Student: The target is a CopG family DNA-binding protein from an unclassified Bosea: MSNGYVALVHKPQAGSTWGITFPDLPGCVSSGANFEEAAFGAVEALAGHVAAIQADGDPVPRARSFFELSEDAAFLAELDEDASPMMVALIPIAAPKERINIMIDRGVLRRVDQAARAEGISRSAFLERAAAAVIVE

The starting nanobody, numbered sequentially, is: DVQLQASGGGSVQAGGSLRLSCVASQNIERFRRAGWYRQVPGSQRERVALIYRSFPSYAGSVEGRFTISRDNAKNSIYLQMNNLKPEDSAVYYCRAARKEEYWGQGTQVTVSS

Here is the predicted structure of the unmutated complex.
Amino acid sequence: MSNGYVALVHKPQAGSTWGITFPDLPGCVSSGANFEEAAFGAVEALAGHVAAIQADGDPVPRARSFFELSEDAAFLAELDEDASPMMVALIPIAAPKERINIMIDRGVLRRVDQAARAEGISRSAFLERAAAAVIVE
Amino acid sequence: DVQLQASGGGSVQAGGSLRLSCVASQNIERFRRAGWYRQVPGSQRERVALIYRSFPSYAGSVEGRFTISRDNAKNSIYLQMNNLKPEDSAVYYCRAARKEEYWGQGTQVTVSS
């Protein structure tokens, strides 16, 4: 999991707002009336965008370094139009939960509940973690 | 029309150091991107070091050994090359760019074992 992504800051033009885009995450954007608002929004937008990708079961795109991005013609064109690069930290958020109904062996369920209680977590949290541990990326 | 003059190349033994300079005929500050590239005969030119305004970045093969800098007051771009290896031997070209790009004529660096 990448710790952060390079973003591009776009100054307002002709009544527009500040914009922040992510070269490695098309569609992940933030805007604001001033730089601080757009920048704070970018942290939240990045976290939400990555969480949505993960909720869909898709791999999260790799964060390219500034040097790597400097081989990308679209990135360079943005820099030449005075977009400013910045790093935005990825602060993960939990994906939305979905309610499901399952049938499970009663003896297994008792062991699940015992283990969950020992760890101070819910039945659902225990089952989710166990399933995630078996699913290999 | 901008001209870039590269200099500072030469012959050095492995482990040695060289400092390349690139002087522009006009105000270099207007070029947001600058860099050094190198080329061995028969190969494509490769990126060695880039500087965007004051933010440097490097190819993995030279990181920790080379340092790029620019001095807008002197219209110059520099490459300090330390701990040189035979595989660093090449013609080094400076570049300055913003929408348009300009290249220096190159300066030969030869590192002997």

Structures and effects on binding are all computed, and none is measured.

Is the binder replacement F55L predicted to be harmful or helpful?

Tutor: Helpful, apparently. Leu55 in CDR2 rests against target Phe66, as Phe55 did, and binder Tyr52 gains a hydrogen bond to the backbone of target Leu79. A smaller hydrophobic side chain may let the loop settle better. This mutant becomes the template.

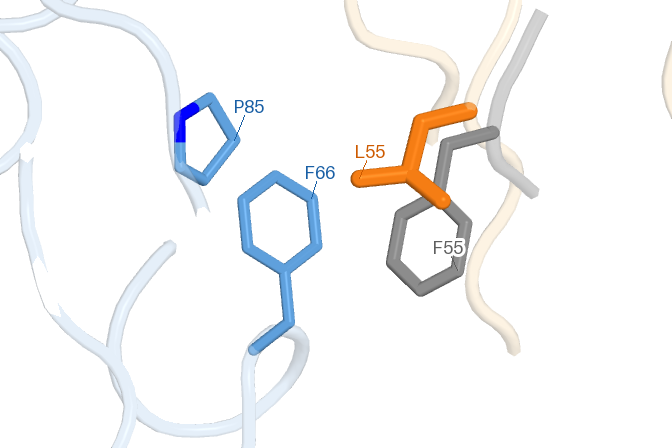
F55L beside target Phe66 and Pro85, with the old side chain gray, the new one orange and target residues blue. Throughout, dashed lines are the polar contacts of just the one model drawn; the text follows the consensus of the predictions, so the two can differ.

Student: Is R32E+S57T worth pursuing for binding?

Tutor: No, it is predicted to bind far worse and has no reliable pose. Arg32 in CDR1 forms a salt bridge with target Asp82, and Ser57 in CDR2 touches target Phe67. Glutamate could repel Asp82, though the two replacements cannot be separated here.

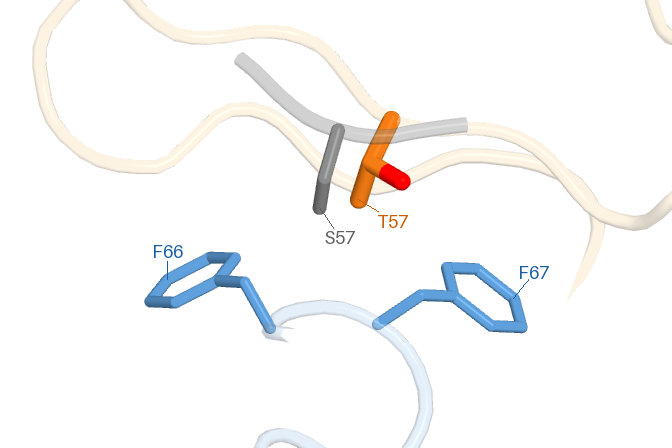
S57T near target Phe66 and Phe67.

Student: Y52R+S57N and the template bind about equally. True or false?

Tutor: False; the mutant is expected to bind far worse, and its placement is uncertain. The template's Tyr52 in CDR2 lies against target Phe66, Leu79 and Pro85. Arginine would bring charge into that hydrophobic patch, but the more polar Asn57 could also be responsible.

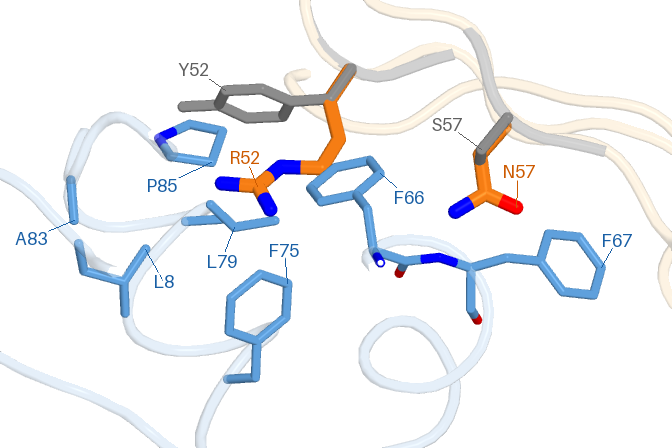
Y52R+S57N laid onto the template's pose, near target Phe66, Phe67, Leu79 and Pro85.

Student: Does R98S compromise binding relative to the template?

Tutor: Yes, severely in the prediction, leaving no dependable pose. Arg98 in CDR3 presses against target Asp80, hydrogen-bonds to its backbone and forms a salt bridge with target Asp82. Serine probably lacks the reach and charge to do that work.

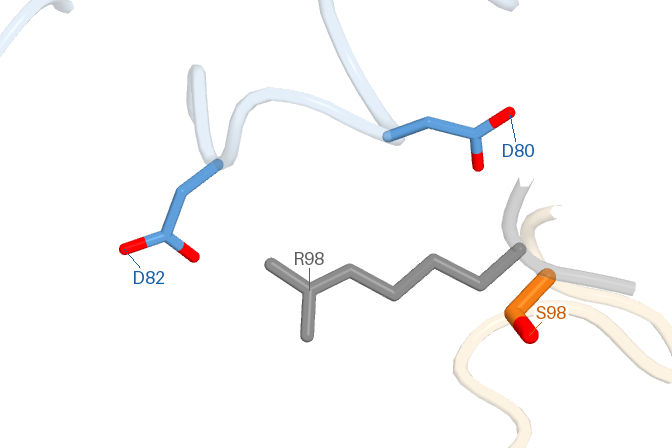
R98S near target Asp80 and Asp82.

Student: Does R32V+A97L help or harm?

Tutor: It harms predicted binding greatly, and no convincing complex emerges. Val32 cannot keep the salt bridge to target Asp82. Ala97 has no steady target contact, but a bulkier leucine might disturb CDR3, so either replacement could matter.

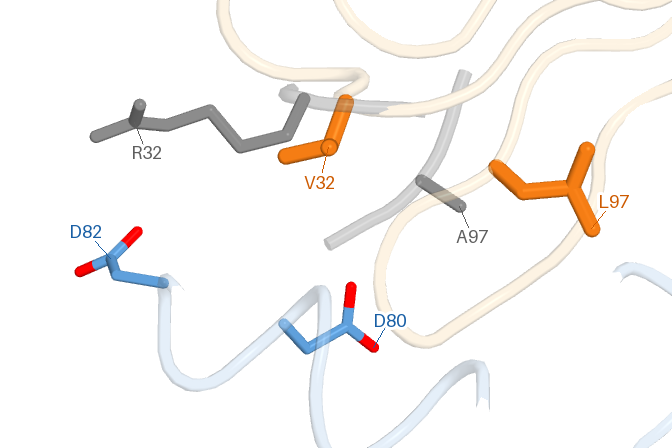
R32V+A97L with target Asp80 and Asp82.

Student: Is Y52L+Y58V worth pursuing?

Tutor: Yes, it is modelled to bind better. Leu52 keeps target Phe66 and Leu79 and adds Ser70, while giving up Pro85 and tyrosine's hydrogen bonds to the target backbone. Binder Arg32 and Arg53 now reach target Leu79, and Arg32 also meets target Asp80. Position 58 only grazes target Phe67 either way, so I suspect the compact leucine makes useful room, although it is not isolated. Both replacements enter the template.

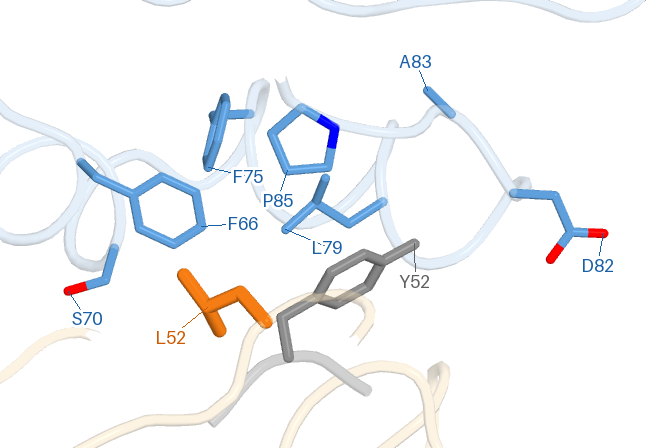
Y52L among target Phe66, Ser70, Leu79 and Pro85.

Student: My claim is that E29S+R98F binds about as well as the template. True?

Tutor: False; its predicted binding is far weaker. Phe98 still touches target Asp80 but loses the hydrogen bond and the bridge to Asp82. Binder Lys99 loses its bridge to target Glu81, and Arg32 no longer packs against target Leu79 and Asp80. Position 29 in CDR1 has no steady contact before or after, making Phe98 the likelier cause.

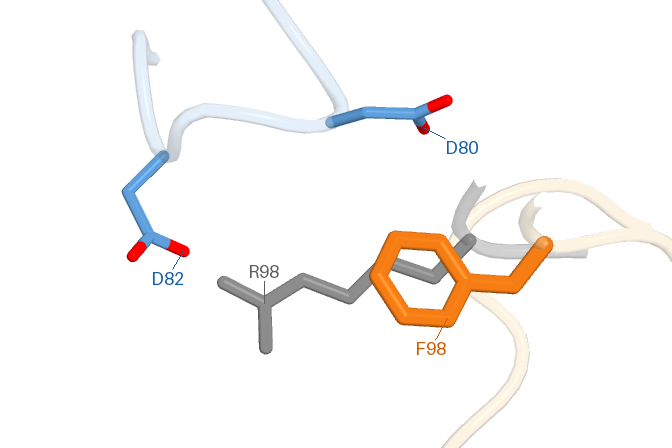
R98F beside target Asp80 and Asp82.

Student: Does S57K compromise binding?

Tutor: Yes, the computed loss is large, with no trustworthy pose. In this template Ser57 sits against target Phe66. A long, charged lysine is probably hard to accommodate beside that ring.

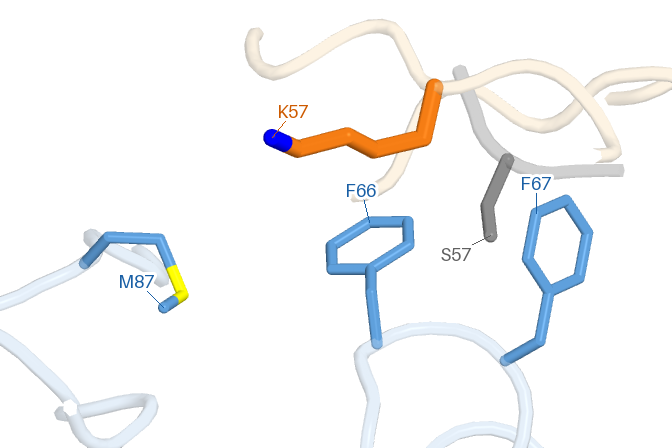
S57K near target Phe66, Phe67 and Met87.

Student: Is R32N harmful or helpful?

Tutor: Harmful, according to the prediction. Asn32 hydrogen-bonds to target Asp80 and the backbone of Leu79, but the salt bridge to Asp82 disappears. Binder Arg53, Ser57 and Arg98 also lose some packing. Neutral hydrogen bonds seem a poor exchange for arginine's charge and length.

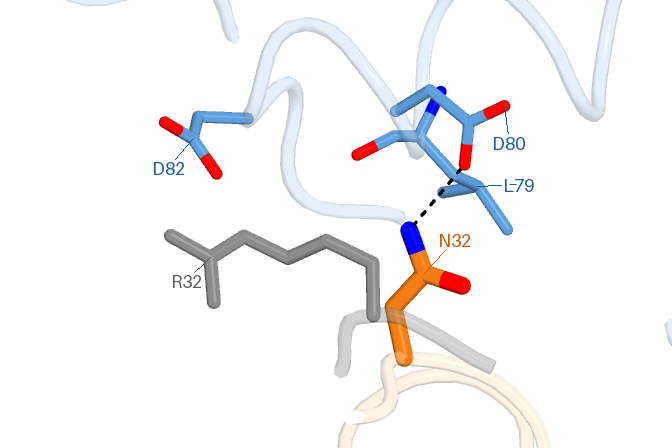
R32N beside target Leu79, Asp80 and Asp82.

Student: Is R33Q+L50F worth pursuing?

Tutor: No, it should bind far worse by the prediction, which cannot place it with confidence. Arg33 in CDR1 lies on target Leu76 and pairs with Asp80, while Leu50 in CDR2 touches target Phe67. Glutamine removes the charge and phenylalanine may crowd the contact, but their shares are unknown.

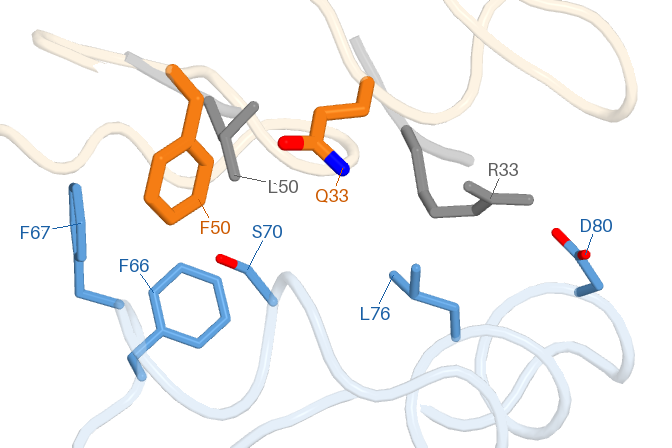
R33Q+L50F near target Phe67, Leu76 and Asp80.

Student: R98Y and the template bind about equally. True or false?

Tutor: False; predicted binding falls sharply. Tyr98 stays against target Asp80, without the backbone hydrogen bond or the bridge to Asp82. As a lone replacement, it suggests that bulk and a hydroxyl cannot stand in for arginine's charged tip.

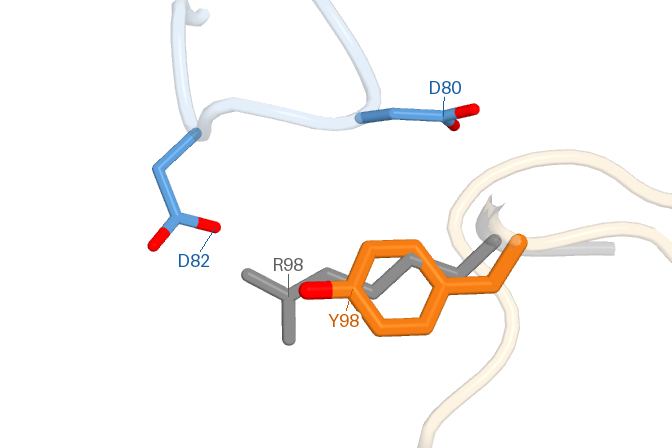
R98Y beside target Asp80 and Asp82.

Student: Does S57T+V58Y compromise binding?

Tutor: No, it is a predicted improvement. Where serine touched target Phe66, Thr57 contacts both Phe66 and Phe67 and hydrogen-bonds to the Phe67 backbone, although binder Leu50 loses its contact with that residue. Threonine's extra methyl plausibly suits the rings, while the restored Tyr58 only brushes target Phe67. Neither replacement is isolated, and both join the template. This also points toward Glu32 as the trouble in R32E+S57T, albeit on a different template.

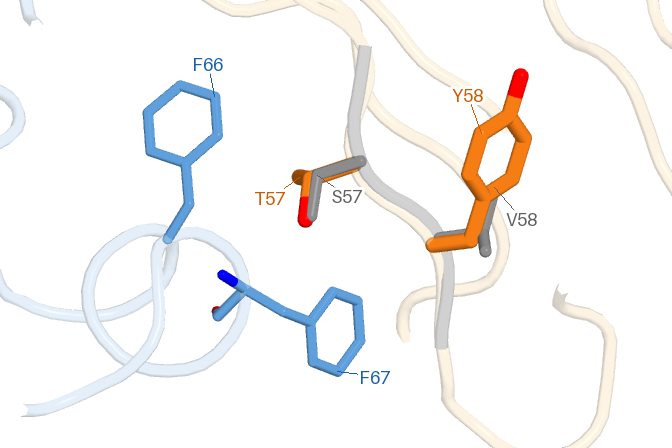
S57T+V58Y beside target Phe66 and Phe67.

Student: Is R33V+R53H helpful or harmful?

Tutor: Harmful, in the model. Val33 loses the bridge to target Asp80 and scarcely reaches Leu76 and Leu79. In CDR2, Arg53 touches target Leu79, Asp82 and Pro85 and hydrogen-bonds to the backbones of Asp82 and Ala83. His53 keeps only Pro85, adding packing and a hydrogen bond with target Ser84. Both shorter side chains give up contacts, so either may contribute.

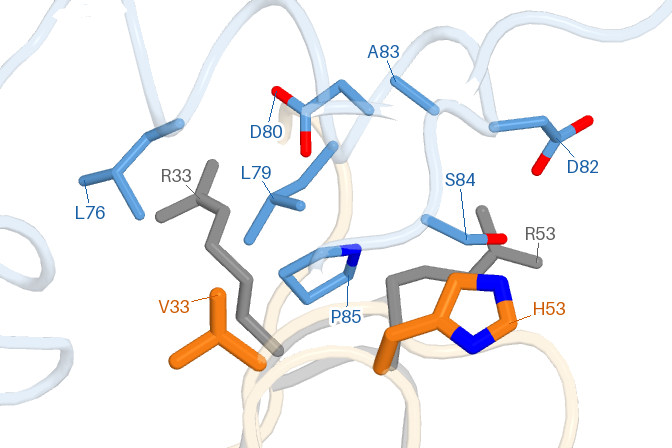
R33V+R53H near target Leu76, Asp80, Asp82, Ser84 and Pro85.

Student: Is T57N+R98K worth pursuing?

Tutor: No, it is expected to bind far worse, and its pose is unresolved. Asn57 removes threonine's methyl beside target Phe66 and Phe67. Lys98 keeps a positive charge for target Asp82 but lacks arginine's broad hydrogen-bonding group. The pair cannot show whether lysine alone is tolerated.

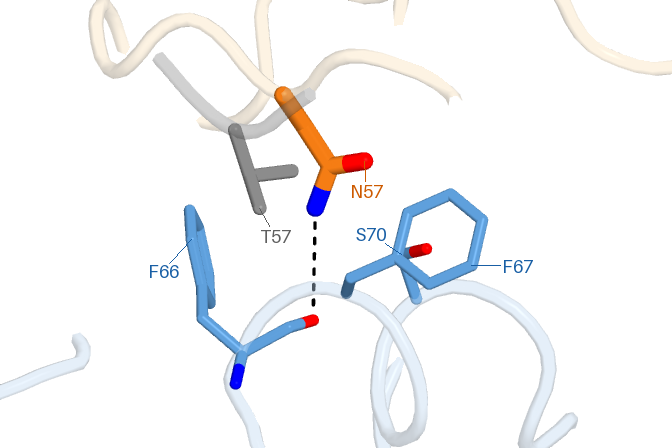
T57N near target Phe66, Phe67 and Ser70, in the mutant also carrying R98K.

Student: T57N alone binds about as well as the template. True or false?

Tutor: False; it is predicted to bind far worse. Asn57 still touches both target phenylalanines, but its hydrogen bond goes to the backbone of Phe66 instead of Phe67, and binder Lys99 loses packing against target Asp80. These modest shifts do not fully explain so large a loss. Asparagine could, however, account for much of the damage in both earlier pairs containing it.

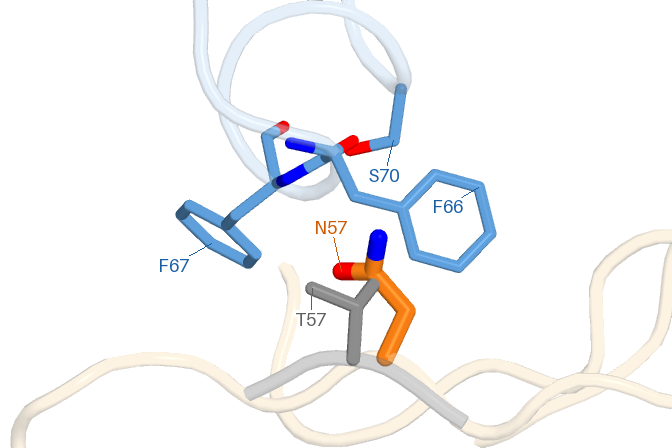
T57N alone beside target Phe66, Phe67 and Ser70.

Student: Does R53K compromise binding?

Tutor: No, it roughly matches the template in the prediction. Lys53 keeps target Leu79, Pro85 and the hydrogen bonds to the Asp82 and Ala83 backbones, trading packing on Asp82 for a hydrogen bond to Ser84. Either long, positive side chain seems to serve, and the template keeps Arg53.

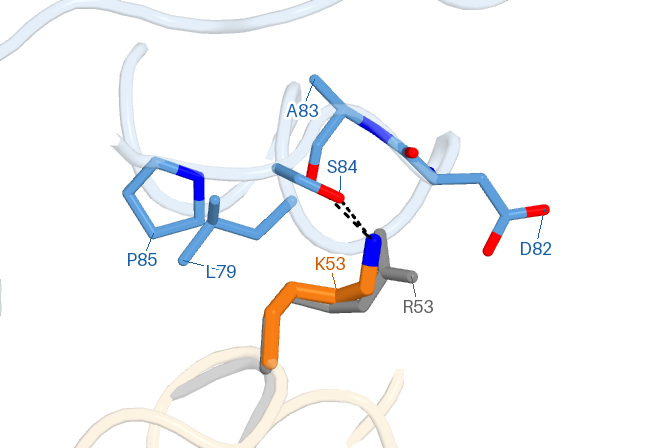
R53K among target Leu79, Asp82, Ala83, Ser84 and Pro85.

Student: Which design is best overall?

Tutor: The template carrying Y52L+F55L+S57T, with Tyr58 restored. It has a confident modelled interface and is predicted to bind far better than the start.

Its sequence is: DVQLQASGGGSVQAGGSLRLSCVASQNIERFRRAGWYRQVPGSQRERVALILRSLPTYAGSVEGRFTISRDNAKNSIYLQMNNLKPEDSAVYYCRAARKEEYWGQGTQVTVSS

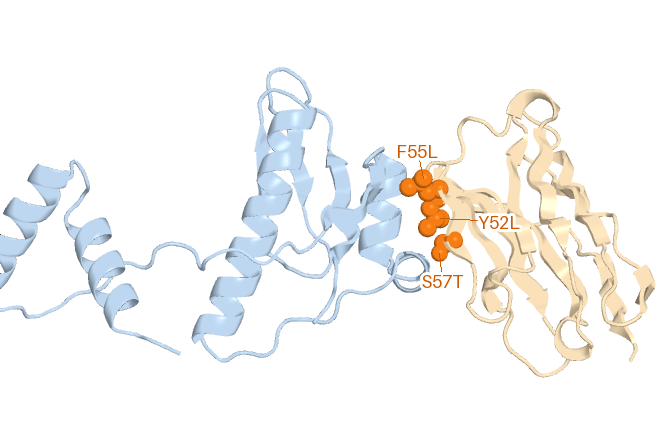
The whole final complex, with the target pale blue, the binder pale orange and side chains differing from the start as orange spheres.

Student: What does this target want from a binder?

Tutor: The predictions favor compact side chains on its hydrophobic helical surface around Phe66, Phe67 and Leu79. Binder Leu52 and Leu55 provide these, with Thr57 adding a backbone hydrogen bond and Ala59 touching target Phe67. Framework Arg47 also contacts target Phe67 and pairs with Glu71, though neither binder Arg47 nor Ala59 is varied.

The target's acidic Asp80, Glu81 and Asp82 call for long, positive partners. Binder Arg32 and Arg98 pair with Asp82, Arg33 with Asp80, and Lys99 with Glu81, while position 53 accepts arginine or lysine. Single replacements support Arg98 most strongly, then Arg32; the case for Arg33 rests on paired replacements, and Lys99 is untested.

The predictions favor avoiding lysine or asparagine at binder position 57 and keeping the positive charge at 32 and 98, where the neutral side chains tried do not make up for the lost salt bridges.